# Mutations in an antibody Fv designed against a Myxococcia protein

The target is a nucleotidyltransferase domain-containing protein from Myxococcia.

Target sequence: MTERQIRKAIAKVLAGFSAELRGVRVVLFGSRARGTARPRSDYDLGLLGSGRLDARLLFDIRDALERLPTLARFDVVDLGRSDEQFRSRVLEHAEVIFHA

Starting heavy (HC) and light (LC) chains, each numbered sequentially: VH: QVQLPESGPRLVKPSETLSLTCSVSGESISSSRRLWTWIRQHPGKGLEWIGNIDHSGSTNYSPSLKTRLTISIDTSKNQFYLRLNSATAADTAVYYCARADTLASGLGPVFLGIDVWGQGTTVTVSS VL: DIVMTQSPLSLPVTPGEPASISCRSSQSLADINGGNDLDWYLQKPGQSPQLLIYLVFLRASGVPDRFSGSGSGTYFTLKISRVEAEDVGVYYCMQSLQAPHTFGQGTKVEIK

Folding the sequences together gives this model.
Amino acid sequence: MTERQIRKAIAKVLAGFSAELRGVRVVLFGSRARGTARPRSDYDLGLLGSGRLDARLLFDIRDALERLPTLARFDVVDLGRSDEQFRSRVLEHAEVIFHA
Amino acid sequence: QVQLPESGPRLVKPSETLSLTCSVSGESISSSRRLWTWIRQHPGKGLEWIGNIDHSGSTNYSPSLKTRLTISIDTSKNQFYLRLNSATAADTAVYYCARADTLASGLGPVFLGIDVWGQGTTVTVSS
Amino acid sequence: DIVMTQSPLSLPVTPGEPASISCRSSQSLADINGGNDLDWYLQKPGQSPQLLIYLVFLRASGVPDRFSGSGSGTYFTLKISRVEAEDVGVYYCMQSLQAPHTFGQGTKVEIK
Repeated sequence: MTERQIRKAIAKVLAGFSAELRGVRVVLFGSRARGTARPRSDYDLGLLGSGRLDARLLFDIRDALERLPTLARFDVVDLGRSDEQFRSRVLEHAEVIFHA
Repeated sequence: QVQLPESGPRLVKPSETLSLTCSVSGESISSSRRLWTWIRQHPGKGLEWIGNIDHSGSTNYSPSLKTRLTISIDTSKNQFYLRLNSATAADTAVYYCARADTLASGLGPVFLGIDVWGQGTTVTVSS
Repeated sequence: DIVMTQSPLSLPVTPGEPASISCRSSQSLADINGGNDLDWYLQKPGQSPQLLIYLVFLRASGVPDRFSGSGSGTYFTLKISRVEAEDVGVYYCMQSLQAPHTFGQGTKVEIK
């Protein structure tokens, strides 16, 4: 799959969680967002939610993304629970890719 | 680390132009993720947003000031500017330059707050 | 323009006790992007304002976890779980949903 195809597939997977993602923005961060990614670089996804998100939700989203027909790996982070300095650095080069 | 000192005349006569410079250090003003912002605070009063400018020169102005207001940017000097024409005593305030942070989005930028503020400069408009 | 109304305007506090400040907007701050564009700022005596909270509940870097934000739509709250002497100053909410961005009138927090 191309990066364009993978990004569309990510959005489709996230749409299946629309009820749980109400009021949540999903951002792409890391090398994919900075434009420094290699073909096998991870897709780092951050959730900017309305309060603390259920850990099961993060697991279920990651599990669904890992079923995509690609060798790329996916990481899913609750940015609302993250250290504030880490969140600030992440958001400096992040891009919103989904909101319900 | 990022600093935003304001500079300019502290006394302005009525009908003249209020002009301020914000000198940005510790970061390039060319970042697409920032809105370079002017805010003022009248004596004993709260905060008033004046407007902002992005790296490309695109501006948003407070409607109450729009007819007198120009915000501009010079990326080669790493500075942005406030000009407020036809000053009156009502323009007497502490003026802050500030950095607003944004997150890129396909539906327009997401505002992440005004995270860096200058020290403020007092401008008095008086005869 | 979206009008932001804070309550109370003056809040005398005792160190160690909780404090709460409310902010109401004249229209919903829930935008089409699914979030509420509401910030909180503190202006300590003689200082420039500083960002405390953005997007309703996200603490800015370096802000202690005794500060928390909540709310949606037209009603928002800043809470300080245990007030410290350094928390005195004027607190402002601000909406960034649309220009002009607008602040509340401020809530002066002081030690009684």

All structures and binding effects described here are computed predictions, and none has been measured.

## Step 1. HC R33T + HC L103V

With HC R33T + HC L103V, the design is predicted to bind far worse and has no reliable placement. Originally, HC Arg33 in CDR-H1 lies against target His93 and hydrogen-bonds to the Ala94 backbone, while HC Leu103 in CDR-H3 covers target Val27, Leu91, Ala94 and Val96. The shorter replacements may fail to reach these partners.

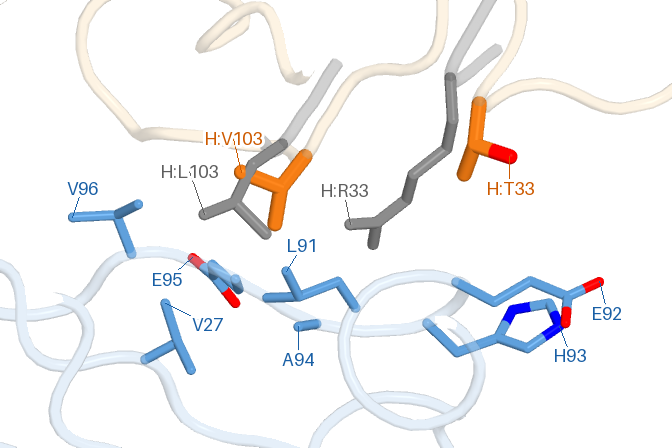
HC R33T + HC L103V near target Val27 and Leu91 to Val96, with old side chains gray, new ones orange and target residues blue. In every panel, a dashed line is a polar contact in that particular model; the text counts only contacts that most of the models share.

## Step 2. HC L103S + LC Y54D

The predicted effect of HC L103S + LC Y54D is strongly negative, with no dependable binding geometry. Serine removes the nonpolar bulk that HC Leu103 sets against the target's hydrophobic patch. Aspartate replaces framework LC Tyr54, which hydrogen-bonds to target Arg87, and may be too short despite its complementary charge.

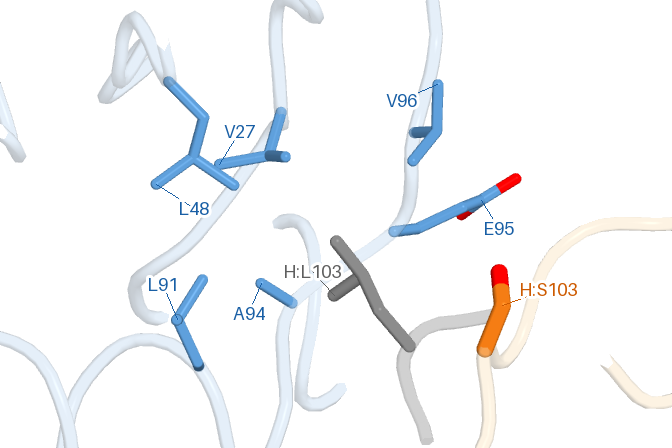
HC L103S, overlaid on the earlier pose, near target Val27, Leu91, Ala94 and Val96.

## Step 3. LC D31L + LC Y54P

LC D31L + LC Y54P is expected to hurt greatly, leaving the complex poorly defined. Leucine cannot make the salt bridge between CDR-L1 Asp31 and target Arg25. Proline lacks the tyrosine hydroxyl available to target Arg87 and could also distort the framework.

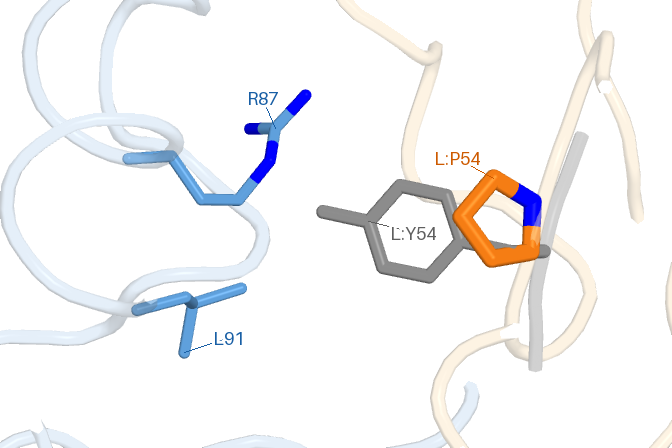
LC Y54P beside target Arg87 and Leu91.

## Step 4. LC N33D + LC G34N

The modelled interaction gets much weaker with LC N33D + LC G34N, and no convincing pose emerges. Beforehand, LC Asn33 only grazes target Arg25 and His99, and LC Gly34 brushes target Gly23. These contacts do not explain the loss, although CDR-L1 may need glycine's backbone freedom.

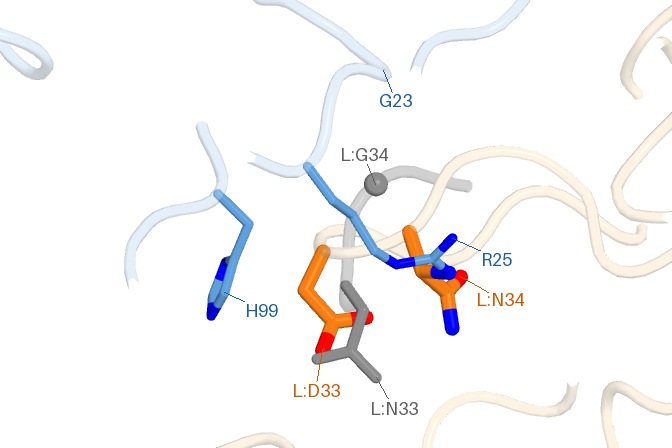
LC N33D + LC G34N near target Gly23, Arg25 and His99.

## Step 5. HC A104P + LC I32L

With HC A104P + LC I32L, the design is predicted to bind better and replaces the start as the best design so far. HC Pro104 keeps alanine's main-chain hydrogen bond to target Val96, and HC Arg33 gains a bond to the target His93 backbone. LC residue 32 shifts its faint contact from target His99 to Ala100. Proline may steady CDR-H3 against the target strand, but neither mutation is isolated.

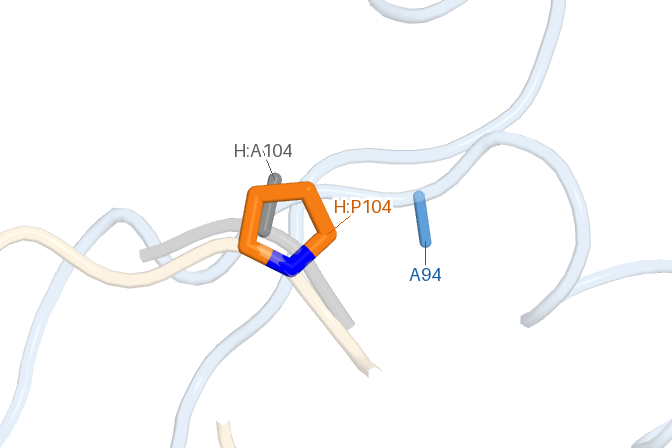
HC A104P beside target Ala94.

## Step 6. LC N33T

LC N33T leaves predicted binding essentially unchanged and is not kept. Both residues rest against target His99 and share a main-chain hydrogen bond with target Gly23, a bond that needs no particular side-chain group.

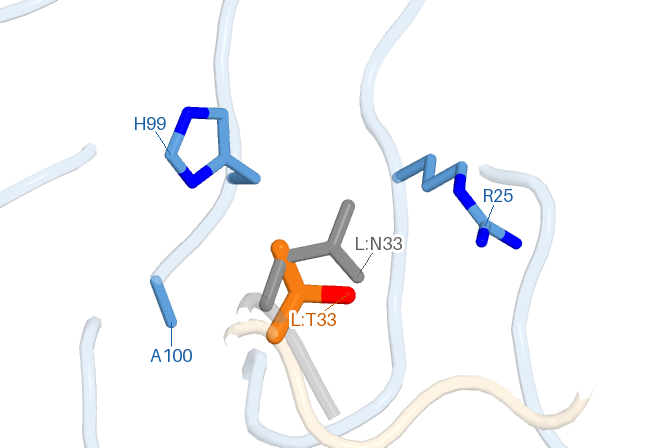
LC N33T near target Arg25, His99 and Ala100.

## Step 7. HC P104W

HC P104W is predicted to bind far worse than the best design so far. The proline form is joined backbone to backbone with target Val96, whereas the variant cannot be placed with confidence. An indole ring is probably too bulky where the chains approach so closely.

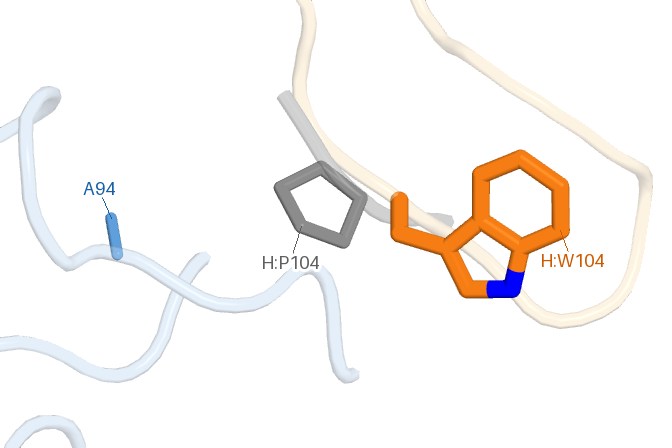
HC P104W beside target Ala94.

## Step 8. HC R33A

The predicted effect of HC R33A is negative. Arginine lies along target Glu92 and His93 and hydrogen-bonds to their backbones and that of Ala94. With alanine, the binder adopts a different pose, in which this residue merely skims target Arg4 and Gln5. This suggests that arginine orients the binder by holding the end of the target helix.

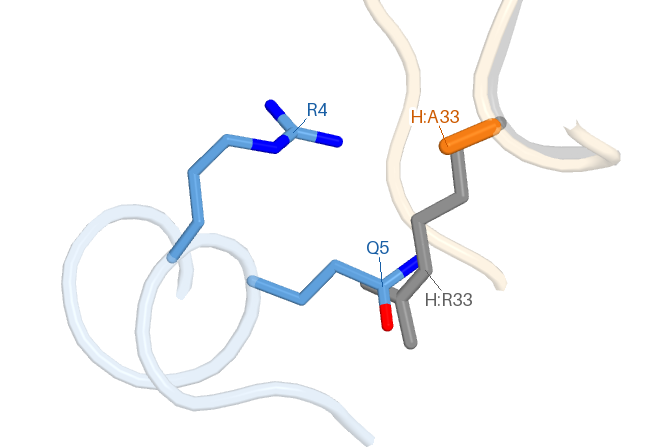
HC R33A near target Arg4 and Gln5, with the old binder overlaid on the new pose.

## Step 9. HC R33N + LC V56A

HC R33N + LC V56A makes the modelled interaction much weaker. Asparagine reduces the arginine's network to a glancing contact with target Glu92, and LC Asn33 loses its packing against target His99. LC residue 56 has no persistent contact in either form, so arginine's loss is the likelier cause.

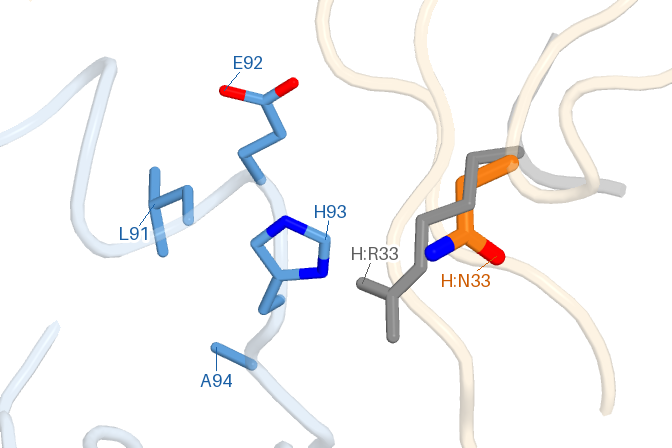
HC R33N near target Leu91, Glu92, His93 and Ala94.

## Step 10. LC D31E + LC L58F

LC D31E + LC L58F is expected to make little difference and is not carried forward. LC Glu31 loses aspartate's salt bridge to target Arg25 despite having the same charge. In CDR-L2, Phe58 retains leucine's contact with target Arg87 and adds Leu48, Gly49 and Gly80, while HC Arg33 gains a bond to the target Leu91 backbone. Gains and losses may cancel.

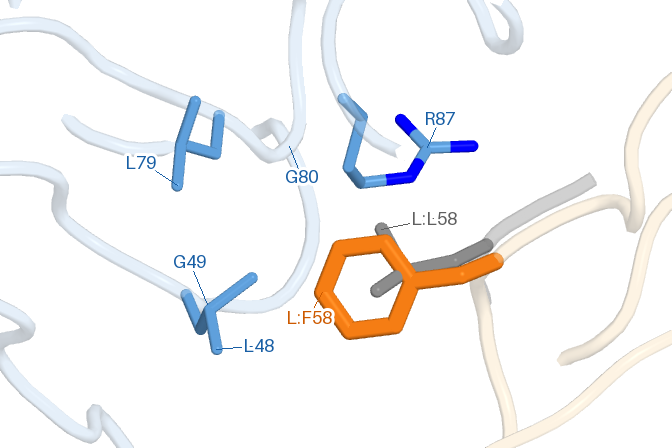
LC L58F among target Leu48, Gly49, Gly80 and Arg87.

## Step 11. HC D101R + HC L112V

The modelled interaction gets stronger with HC D101R + HC L112V, and both CDR-H3 mutations are kept. HC Asp101 has no lasting target contact, whereas arginine hydrogen-bonds to target Ser88. Its positive charge plausibly also suits nearby target Glu92. HC Val112 gives up leucine's packing against target Leu91 here, but LC Tyr54 gains that contact. The contributions cannot be separated.

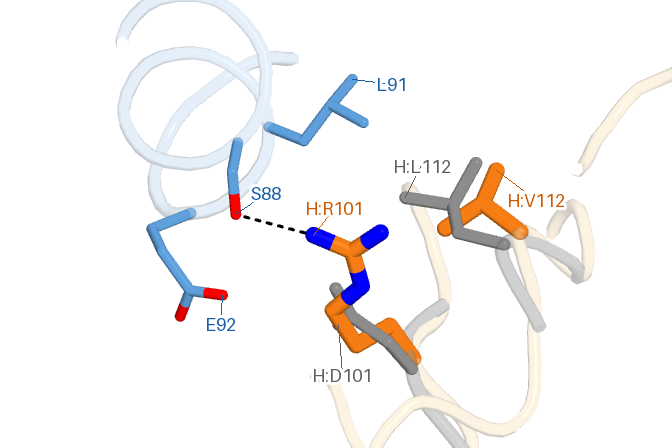
HC D101R + HC L112V near target Ser88, Leu91 and Glu92.

## Step 12. HC S31K

HC S31K is expected to help and joins the best design so far. Serine at this CDR-H1 position makes no consistent contact, but the longer, cationic lysine forms a salt bridge with target Glu92. That apparently outweighs a lost hydrogen bond between LC Asn33 and target His99.

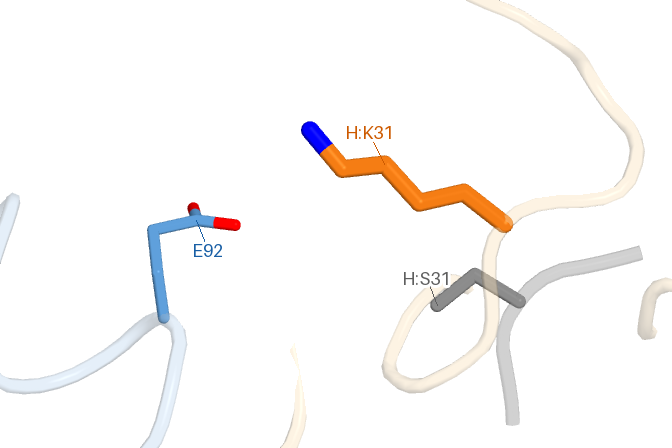
HC S31K beside target Glu92.

## Step 13. HC D115G + LC N33T

With HC D115G + LC N33T, the design is predicted to bind worse. Neither form of HC residue 115 steadily engages the target, and LC residue 33 trades a marginal contact with target Arg25 for one with His99. The salt bridge from HC Lys31 to target Glu92 disappears, suggesting an indirect effect.

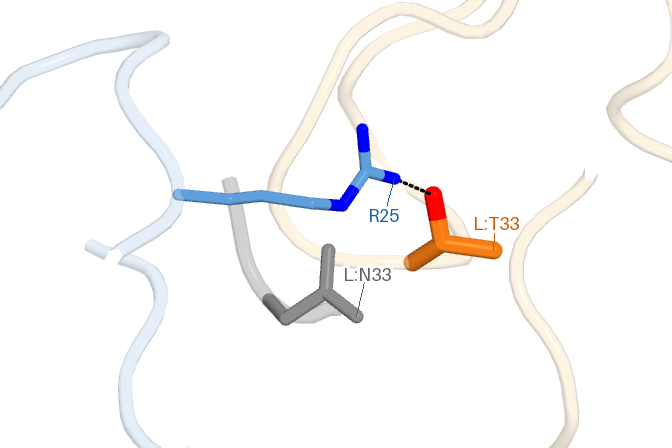
LC N33T near target Arg25, with the old binder overlaid on the new pose.

## Step 14. HC P104L + LC F57Y

HC P104L + LC F57Y has a negative predicted effect. HC Leu104 preserves proline's contacts with target Glu95 and Val96. LC Tyr57 extends phenylalanine's packing from target Gly49 and Ser50 to Gly51 and Gly80, and hydrogen-bonds to the Gly49 backbone. However, HC Arg33 loses its bond to the target Leu91 backbone. That loss, or a looser CDR-H3, may outweigh the added contacts.

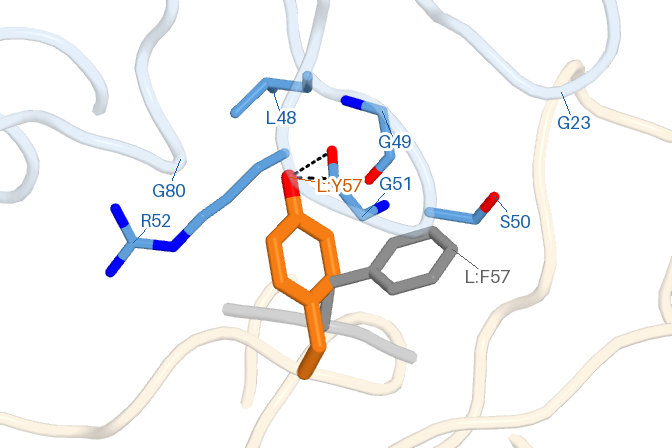
LC F57Y near target Gly49, Ser50, Gly51 and Gly80.

## Step 15. LC N33T

On the current background, LC N33T is expected to hurt. Asparagine only brushes target Arg25, whereas threonine rests against target His99 and makes a main-chain bond with Ala100, so the contacts do not explain the result. Its neutrality in step 6 suggests that the effect depends on the surrounding design.

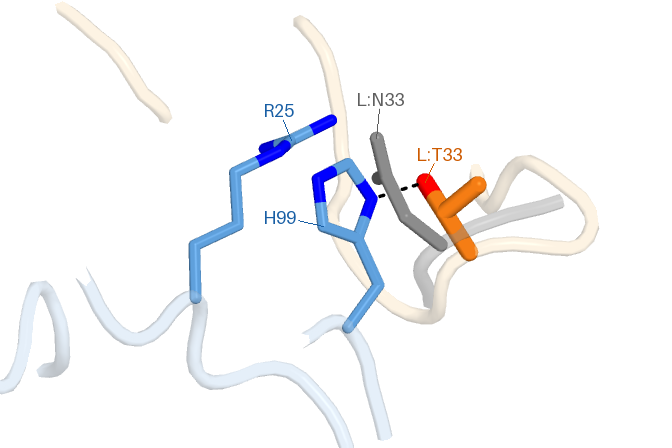
LC N33T near target Arg25 and His99.

## Step 16. LC L55F + LC L58I

The modelled interaction gets weaker with LC L55F + LC L58I. LC Phe55 packs against target Leu48, which leucine only grazes, while LC Ile58 keeps target Arg87 but exchanges Leu48 for Gly80. Other LC residues gain contacts with target Arg25 and Ser50. However, HC Arg101 loses its hydrogen bonds to target Ser88, and LC Arg59 its salt bridge to target Glu84. These polar links may matter more than the gains.

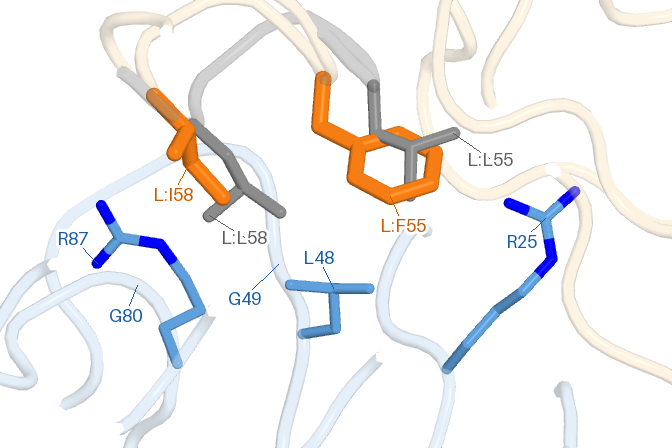
LC L55F + LC L58I among target Arg25, Leu48, Gly80 and Arg87.

## Step 17. LC L32H + LC F57H

LC L32H + LC F57H is predicted to bind far worse. LC His32 loses leucine's faint contact with target His99. LC His57 still meets target Gly49 and Ser50 and adds bonds to their backbones, but HC Arg33 releases the backbones of target Leu91 and Glu92. The smaller, more polar ring may seat the binder differently, though either mutation could be responsible.

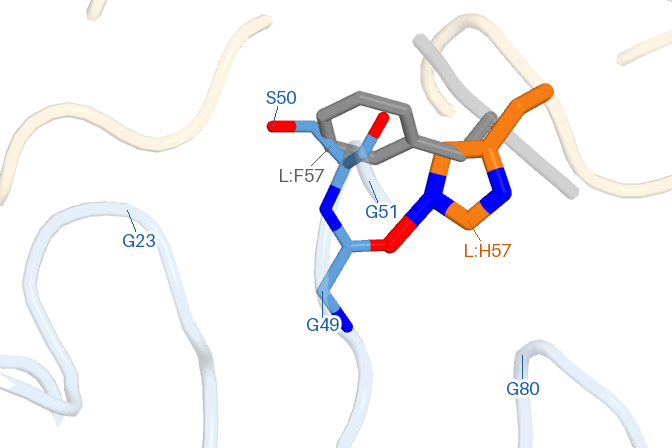
LC F57H near target Gly49, Ser50, Gly51 and Gly80.

## Final design and target preferences

The best design overall, from step 12, carries HC S31K + HC D101R + HC A104P + HC L112V + LC I32L. It is predicted to bind far better than the start, with a confidently modelled interface.

Final sequences: VH: QVQLPESGPRLVKPSETLSLTCSVSGESISKSRRLWTWIRQHPGKGLEWIGNIDHSGSTNYSPSLKTRLTISIDTSKNQFYLRLNSATAADTAVYYCARARTLPSGLGPVFVGIDVWGQGTTVTVSS VL: DIVMTQSPLSLPVTPGEPASISCRSSQSLADLNGGNDLDWYLQKPGQSPQLLIYLVFLRASGVPDRFSGSGSGTYFTLKISRVEAEDVGVYYCMQSLQAPHTFGQGTKVEIK

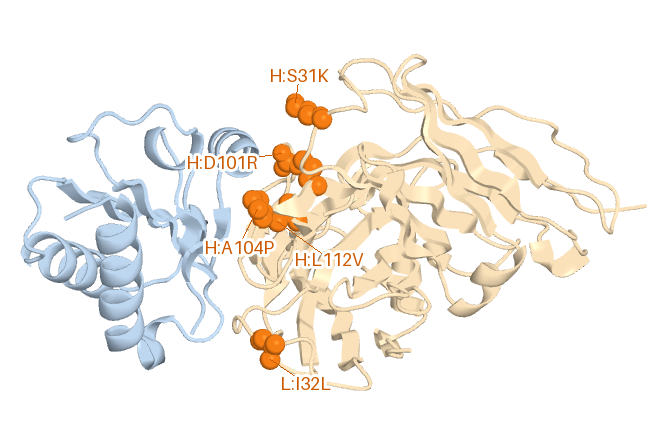
The final complex, with the target pale blue, the binder pale orange and side chains that differ from the start as orange spheres.

The predictions favor long, cationic side chains along the target helix: HC Lys31, Arg34 and Arg101 at Glu92, LC Arg59 at Glu84, and HC Arg33 at the backbone from Leu91 to Ala94. Acidic LC Asp37 complements target Arg25.

They also favor nonpolar cover for target Leu91, Ala94 and Val96 from HC Leu103, with HC Val112 and LC Tyr54 meeting Leu91 in the final model. Compact HC Pro104 suits the strand at target Val96, aromatic LC Phe57 the loop at Gly49 and Ser50, and hydrophobic LC Leu58 the surface at Leu48 and Arg87.

The predictions disfavor shortening HC Arg33 or placing a bulky residue at HC 104. Paired mutations also caution against shrinking HC Leu103 or replacing LC Gly34, Tyr54 or Phe57, and against adding light-chain contacts at the expense of bonds to the target helix.